Antibody Fv variants against an Alphaproteobacteria toxin

The target is a toxin from Alphaproteobacteria: MSEYRLTQDADDDLLKLFLYGFETFGLAQAEAYRQDMTRCFQLLADNPRLGRKADEFAPGARRHEHANHVIFYDEQRDGVLIIGIVHERSLRRLGGAKTDR

The starting Fv, numbered sequentially along each chain: VH: QVQLVQSGAEVKKPGASVKVSCKASGYANGLFLLNWMRQAPGQGLEWMGWINPYFAKTTYADKFQGRVTFTLDTSISTAYMELSRLRSDDTAVYYCAREDLFLLRTGYWGQGTLVTVSS VL: DVVMTQSPLSLPVTLGQPASISCRSSQSLVDSKGDSYLHWYLQKPGQSPQLLIYLASNRASGVPDRFSGSGSGTDFTLKISRVEAEDVGVYYCMQNFQSPDTFGQGTKLEIK

Co-folded model of the target and the binder:
């Protein structure tokens, strides 16, 4: 059975996402966002190669866009390790390949 | 909250190198950027670059390219900035600061480290 | 490099009166989603800088609501509705939209 795990920092990112959503949109929407994100983690666990290779950020890592965020993860023998959740705009900051587009 | 504690003041001669440490307490692992800035006496702030601790990926401002190196020791949650071939105009307070990639802001700064370069 | 220009550079203010600081960038700081990557910091005497406002208009945790930020693109304003003694220090705008990150020259706020 494919499983996902979160690093402590990824777990904290998910908490921050929930708290932001609660303050901005209320409890119901915040919980829906969190549940939707965890469903995305399970999708990645079941399909570890679904995300694009992210070698320009970190060798061996993969990334998958979900809503306004990018999920960074490592493939594991029996699933994935979620290593971080960043805002999609942060790809520019992380020194990813820049195009003039 | 995250707290960043920097190493103590240093006095160096021109041509030497200095290595400033920045130790994080609290949550230190993950996808964030550790920025380095400096401030010459009576002057404004100048960005030197950043390191991503998880991937050990670095970016240096062009002005410092070739003289500055950012490194990380994750076992003790400590980042380092080393500046080589020091000149008198490198006299400044050096700061580390955590940039949160989720909220896109730099909010937690170390207390600063005075580096004095004198002949 | 994106040049950040602050005005005024020296700002004497009477306690309890409003204060306003302008910051202008040489290039647009707004992304495709409408966020402006302009941040405001206060450096109180003898202290490290502290974040006041992020993304042009959002107050950082613990920042009193007498501080507000506005503007988009290239023109930004920090306002203090009623200046208090603890507000003394140097205010910096900073952009992190385009490398290298750059700061304004600073605005020294003093109580006259």
């Amino acid at each position: 059975m494919s499983e996902y795990r979160l690093t402590q920092d990824a777990d904290d990112d998910l908490l921050k996402l929930f708290l932001y959503g609660f303050e901005t949109f209320g409890l119901a929407q915040a919980e829906a966002y969190r549940q939707d994100m965890t469903r995305c983690f399970q999708l990645l666990a079941d399909n570890p190669r679904l995300g694009r290779k992210a070698d320009e950020f970190a060798p061996g890592a993969r990334r998958h866009e979900h809503a306004n965020h990018v999920i960074f993860y490592d493939e594991q023998r029996d699933g994935v390790l979620i290593i971080g959740i960043v805002h999609e705009r942060s790809l520019r900051r992380l020194g990813g390949a820049k195009t003039d587009r | 909250q995250v707290q960043l504690v920097q190493s103590g003041a240093e006095v160096k001669k021109p041509g030497a190198s200095v290595k400033v440490s920045c130790k994080a307490s609290g949550y230190a692992n993950g996808l964030f950027l550790l920025n380095w800035m400096r401030q010459a006496p009576g002057q404004g702030l100048e960005w030197m670059g950043w390191i991503n601790p998880y991937f050990a990926k670095t970016t240096y401002a062009d002005k410092f390219q070739g003289r500055v190196t950012f490194t990380l020791d994750t076992s003790i949650s400590t980042a380092y900035m080393e500046l080589s071939r020091l000149r008198s105009d490198d006299t400044a307070v050096y700061y580390c600061a955590r940039e949160d990639l989720f909220l896109l802001r730099t909010g937690y700064w170390g207390q600063g480290t005075l580096v004095t370069v004198s002949s | 490099d994106v040049v950040m220009t602050q005005s005024p550079l020296s700002l004497p203010v009477t306690l309890g009166q409003p204060a306003s600081i302008s910051c202008r960038s040489s290039q647009s700081l707004v992304d495709s989603k409408g966020d402006s990557y302009l941040h405001w910091y206060l450096q109180k005497p003898g202290q490290s800088p502290q974040l006041l406002i992020y993304l042009a208009s959002n107050r950082a945790s613990g920042v009193p609501d007498r501080f507000s930020g506005s503007g988009s693109g290239t023109d930004f304003t920090l306002k203090i509705s009623r200046v208090e003694a603890e507000d003394v220090g140097v205010y910096y705008c900073m952009q992190n939209f385009q490398s290298p990150d750059t700061f304004g020259q600073g605005t020294k706020l003093e109580i006259k």

Every structure and binding outcome here is computed rather than measured.

VH E99 forms a salt bridge with target R93, and VH D100 with target K16. How would you characterise the effect of VH E99Y with D100E?

Prediction: Unfavourable; binding is expected to suffer. The mutant cannot be placed reliably on the target, so its contacts are unknown. Removing the charge beside target R93 may contribute.

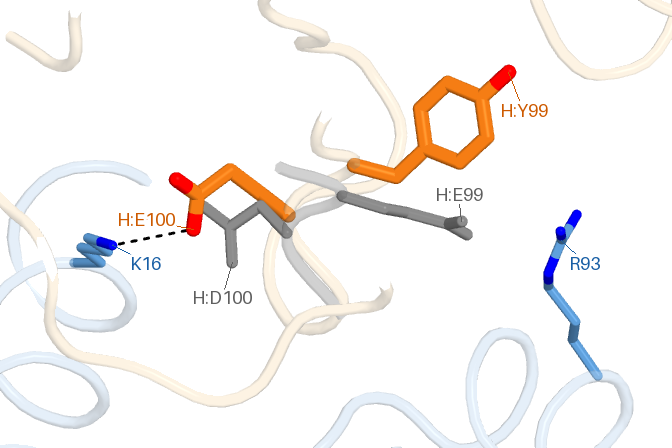
VH E99Y and D100E with target K16 and R93, showing old side chains in gray, new ones in orange and target residues in blue. Each close-up shows one of several predicted models, with close polar atoms joined by dashes; the text goes by what most predictions agree on, which may be fewer bonds.

VH F102 rests against target K16, L17 and H69. Does VH F102L improve or worsen binding?

Prediction: It greatly improves modelled binding, and this mutant becomes the baseline. Leucine keeps target K16 and L17, gives up H69 and reaches D13, I85 and V86, while the VH L31 backbone gains a hydrogen bond to target D13. A smaller, branched side chain probably fits this partly hydrophobic site better than a rigid ring.

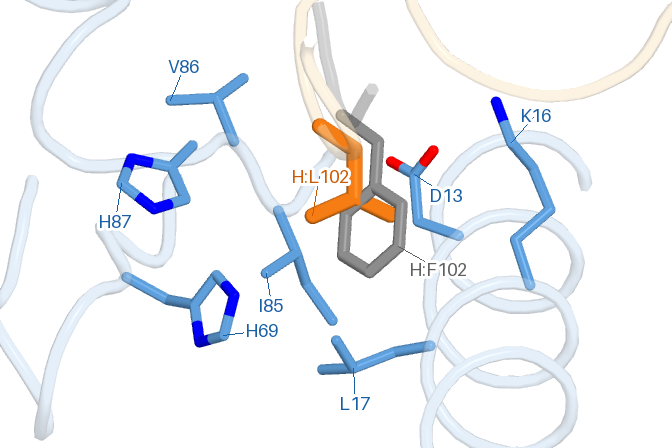
VH F102L among target D13, K16, L17, H69, I85 and V86.

VH N29 touches target D12 and makes a backbone hydrogen bond to target K16, while VH L101 contacts target V86, H87, S90 and L94. With VH N29S and L101I, would binding get stronger?

Prediction: No, it is expected to stay about the same, so the baseline stands. Serine keeps only target D12, and the VL F97 backbone gains a bond to target R92. Isoleucine preserves leucine's packing and backbone hydrogen bonds, plausibly because the two are so alike.

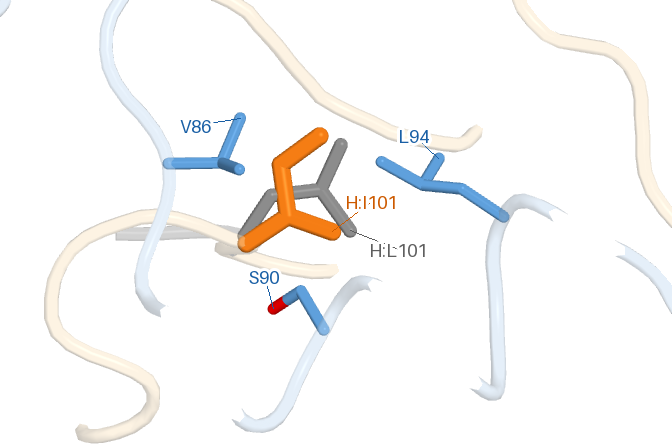
VH L101I beside target V86, S90 and L94.

VH Y54 lies against target D9 and I83, and VH L103 against target K16 and Y20. Would dropping VH Y54K with L103Y from the panel mean missing a better binder?

Prediction: No, computed binding declines. Lysine forms a salt bridge with target D9 but leaves I83, and tyrosine retains only target Y20. The bridge from VH D100 to target K16 and contacts with target D13 also disappear, which may outweigh the gains.

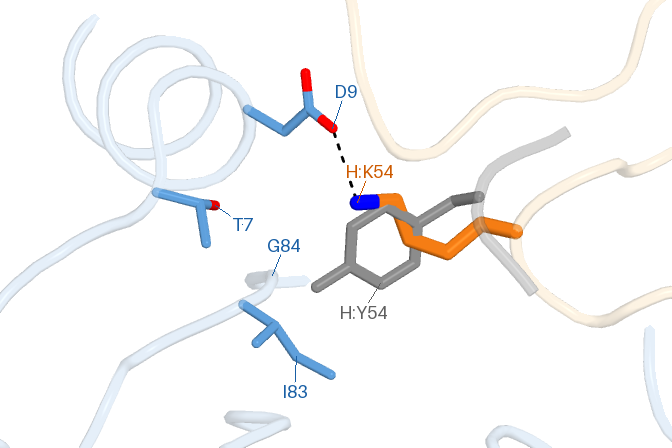
VH Y54K near target T7, D9, I83 and G84.

VH L31 touches target D9 and G84, and its backbone bonds to target D13. VH Y54 meets target D9 and I83. What is the effect of VH L31M with Y54N?

Prediction: Favourable; modelled binding improves, and both changes enter the baseline. Methionine keeps the backbone bond and lies along target D13, G84 and V86. Asparagine hydrogen-bonds to target D9, and VH F55 picks up target I83. Flexible packing and a compact polar partner may both help, but neither is tested alone.

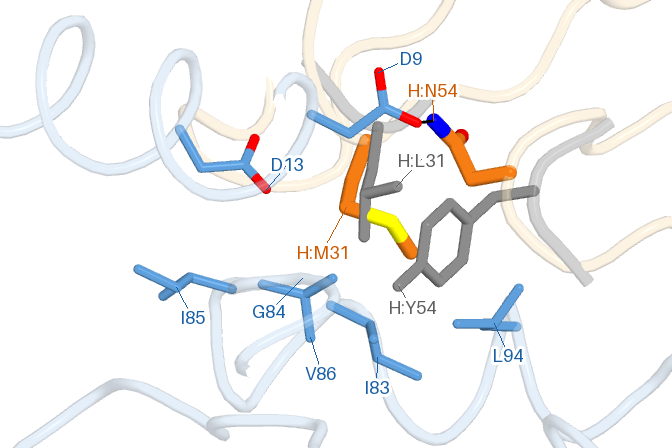
VH L31M and Y54N with target D9, D13, I83, G84 and V86.

VH L104 sits against target H87 and R89. Is binding better or worse with VH L104W?

Prediction: Neither; it looks neutral and is not kept. Tryptophan exchanges that packing for a hydrogen bond to target S90, apparently an even trade.

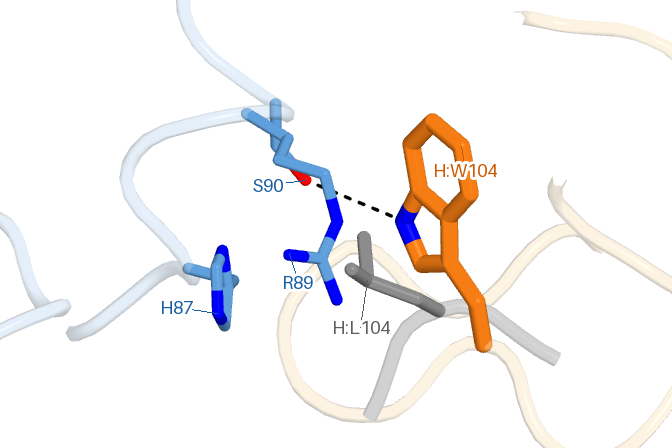
VH L104W beside target H87, R89 and S90.

VH M31 contacts target D13, G84 and V86, and VH N52 touches target L94. If the binder carried VH M31L and N52L, would it bind more strongly?

Prediction: No, binding is expected to weaken. VH L31 keeps its backbone bond to target D13 but loses the packing there. VH L52 only grazes target L94, which also loses contact with VH F55. Looser packing at either site could be responsible.

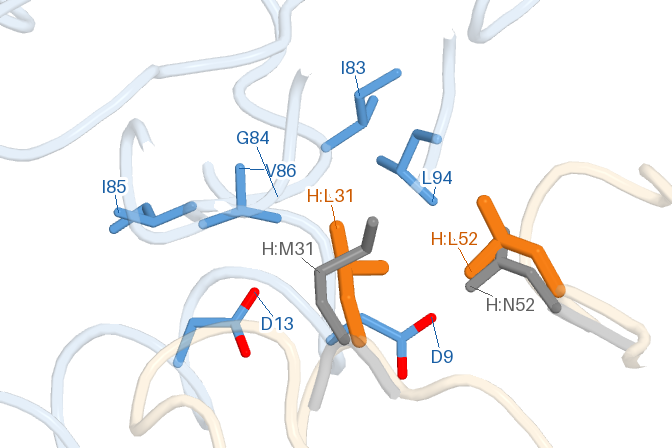
VH M31L and N52L with target D13, G84, V86 and L94.

VH A28 has no consistent target contact, and VL N96 rests against target R93. Would skipping VH A28I with VL N96I mean missing a better binder?

Prediction: Yes, it is predicted to bind better, and both changes join the baseline. VH I28 reaches target D12, L15 and K16, while VL I96 still meets target R93, and VL K33 loses its salt bridge to target E88. The added packing along the target helix is a plausible cause, although the two changes are not separated.

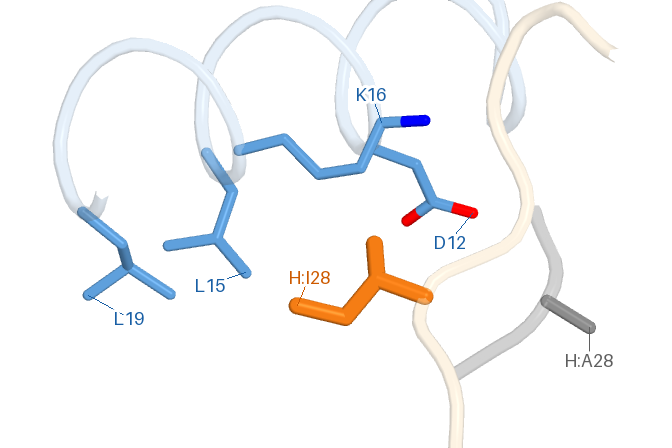
VH A28I near target D12, L15, K16 and L19, with the old binder overlaid on the new pose.

VH L103 leans on target Y20. Does VH L103Q help or harm binding?

Prediction: It harms computed binding. Glutamine only brushes target Y20 and R89, and neighbouring VH L102 loses target D13 and H69. A polar amide probably covers the tyrosine ring less well than leucine does.

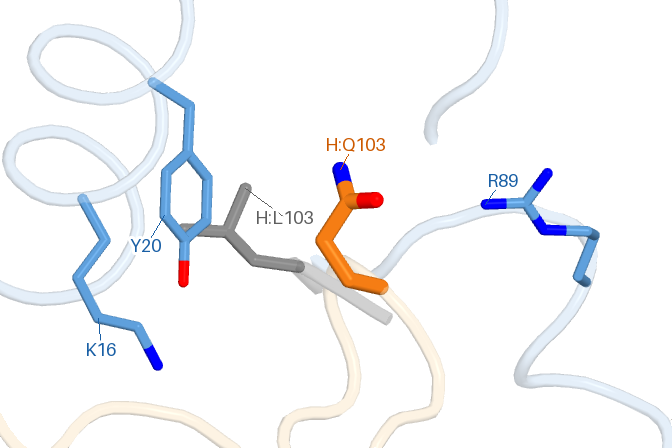
VH L103Q beside target K16, Y20 and R89.

VH M31 meets target D13, G84 and V86, while VH L102 sits among target D13, K16, L17, H69, I85 and V86. Would VH M31Y with L102R strengthen binding?

Prediction: No, predicted binding weakens sharply. No dependable bound arrangement emerges, so contacts cannot explain it. Crowding, or placing arginine's charge near target K16, is a possible cause.

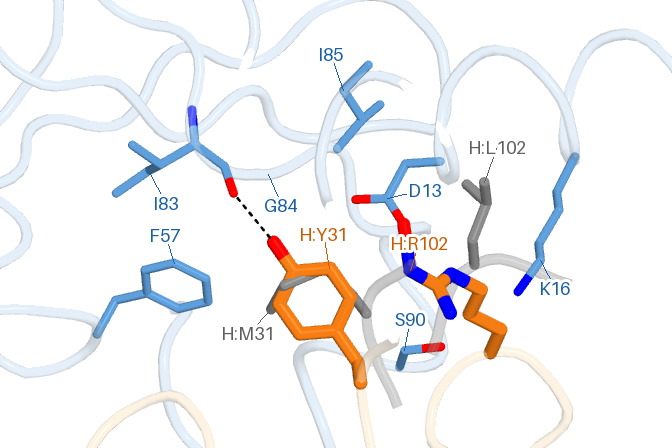
VH M31Y and L102R with target D13, K16, I83, G84 and I85.

VH L103 and R105 both touch target Y20. Would leaving out VH L103M with R105D mean overlooking a better binder?

Prediction: No, modelled binding is about the same, and the baseline stays. Methionine spans target K16, L17 and Y20, while aspartate finds no lasting partner. The effects may cancel, or both may be small.

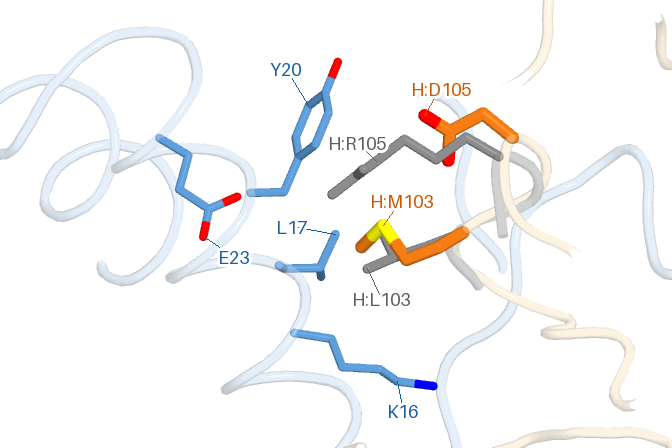
VH L103M and R105D near target K16, L17, Y20 and E23.

VH L102 occupies the site between target D13, K16, L17, H69, I85 and V86, and VH L103 contacts target Y20. How do VH L102H and L103I together affect binding?

Prediction: Very unfavourably; computed binding suffers greatly. Isoleucine keeps target Y20. Histidine retains target D13 and K16 and makes a backbone bond to H69, but loses L17, I85 and V86. VH I28 also loses its packing. The polar ring seems poorly suited to the hydrophobic part of this site.

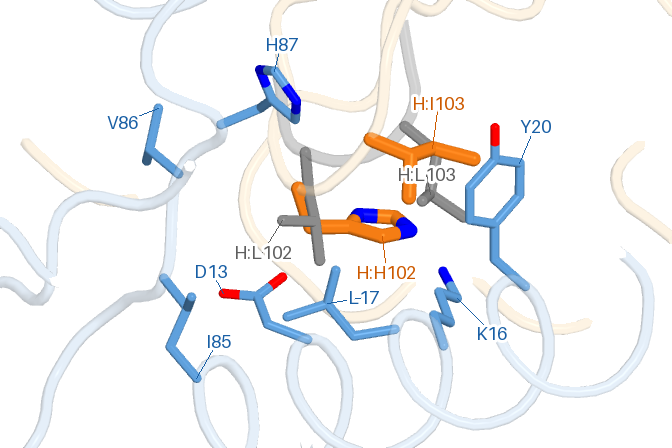
VH L102H and L103I among target D13, K16, L17, Y20, I85 and V86.

VH W50 skims target R93 and L94, and VH L104 contacts target H87 and R89. Does VH W50E with L104A improve or worsen binding?

Prediction: It worsens predicted binding. Glutamate gains a salt bridge to target R93, but VH N35 loses its hydrogen bond there, and alanine keeps only target H87. The new charge pair may not repay the loss of two larger hydrophobic side chains.

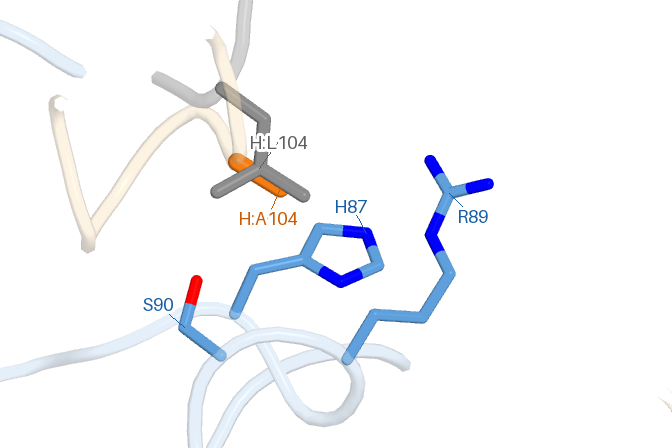
VH L104A beside target H87, R89 and S90.

VL F97 meets target R92 through packing and a backbone hydrogen bond. With VL F97V, would binding get stronger?

Prediction: No, it is expected to stay about level, and the change is not kept. Valine preserves both interactions, suggesting that the ring is dispensable.

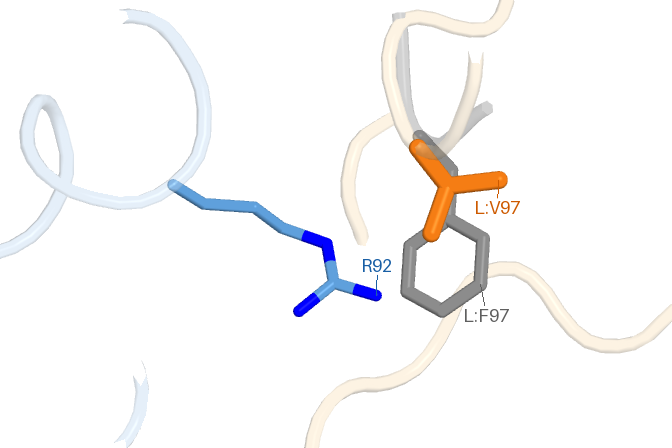
VL F97V beside target R92.

VL D35 forms a salt bridge with target R89, and VL I96 touches target R93. Would omitting VL D35P with I96V mean missing a better binder?

Prediction: No, modelled binding declines. Both new residues still touch their arginines, but proline cannot form a salt bridge. That loss may explain the decline, despite a new bridge from VL D31 to target R92.

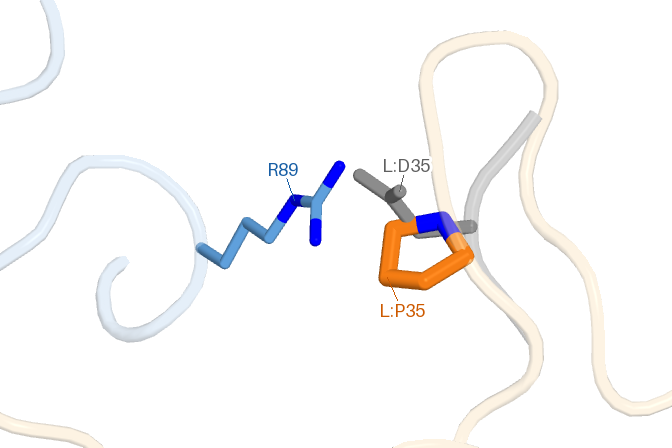
VL D35P beside target R89.

VH F55 nestles among target F57, A58, F72, I83 and L94. What does VH F55G do to binding?

Prediction: It is strongly unfavourable; computed binding falls steeply. Glycine makes only glancing contact with target P59, and VH I28 loses its packing too. The ring probably anchors the binder in this hydrophobic patch.

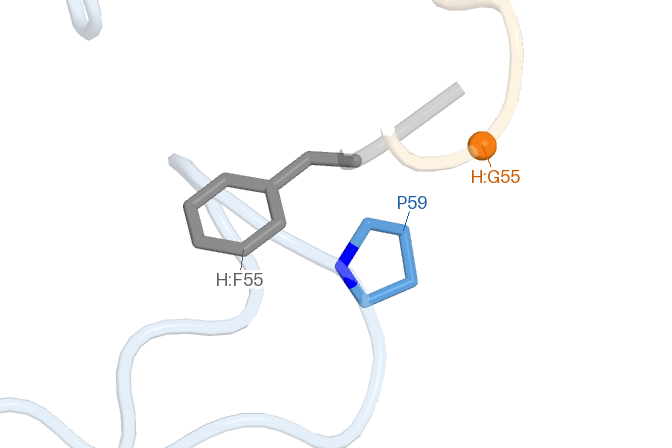
VH F55G near target P59, with the old binder overlaid on the new pose.

VH M31 lies along target D13, G84 and V86. Does VH M31H improve or worsen binding?

Prediction: Neither; it looks neutral, so methionine stays. Histidine keeps those contacts, reaches target D9 and adds hydrogen bonds to target D13 and the I83 backbone. These gains may be offset as VH N52 loses target L94 and VH F55 loses target I83.

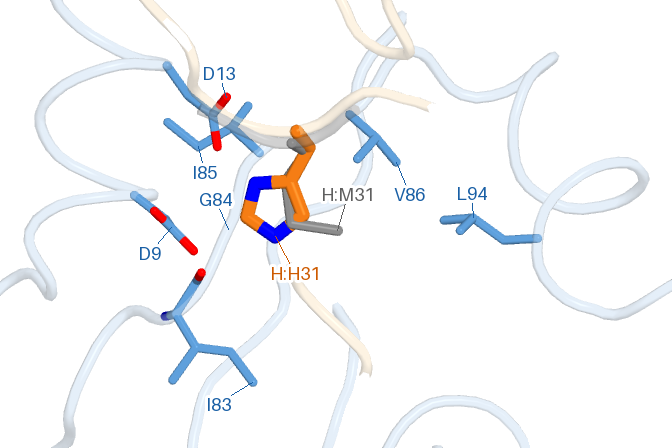
VH M31H with target D9, D13, I83, G84 and V86.

The best design carries VH A28I, L31M, Y54N and F102L with VL N96I, and is predicted to bind far better than the start: VH: QVQLVQSGAEVKKPGASVKVSCKASGYINGMFLLNWMRQAPGQGLEWMGWINPNFAKTTYADKFQGRVTFTLDTSISTAYMELSRLRSDDTAVYYCAREDLLLLRTGYWGQGTLVTVSS VL: DVVMTQSPLSLPVTLGQPASISCRSSQSLVDSKGDSYLHWYLQKPGQSPQLLIYLASNRASGVPDRFSGSGSGTDFTLKISRVEAEDVGVYYCMQIFQSPDTFGQGTKLEIK

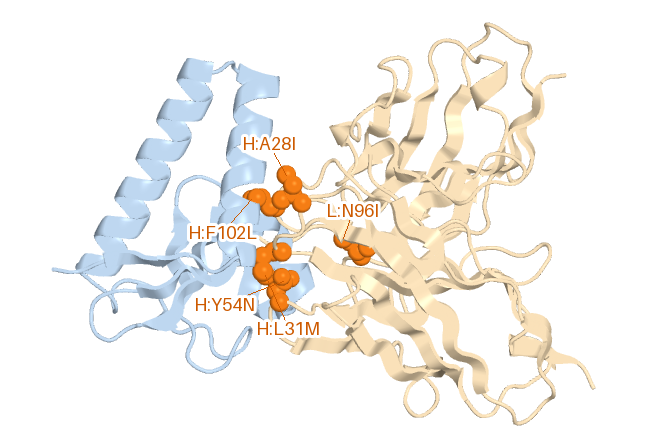
The whole final complex, with the target pale blue, the binder pale orange and side chains that differ from the start as orange spheres.

The predictions favour two hydrophobic anchors: leucine at VH 102, against target L17, I85 and V86, and phenylalanine at VH 55, against target F57, F72, I83 and L94. Leucine or methionine at VH 103 suits target Y20. On the evidence of paired changes, they also favour isoleucine at VH 28 and VL 96, and methionine at VH 31 with asparagine at VH 54. Histidine at VH 31, tryptophan at VH 104 and valine at VL 97 are tolerated.

Around this core, the favoured design keeps acidic VH E99, VH D100 and VL D35 opposite target R93, K16 and R89, respectively. The predictions argue against removing the VH 55 ring, placing glutamine at VH 103 or putting phenylalanine at VH 102. Paired changes further warn against histidine or arginine at VH 102, against disturbing those acidic residues, and against giving up established packing for an extra salt bridge.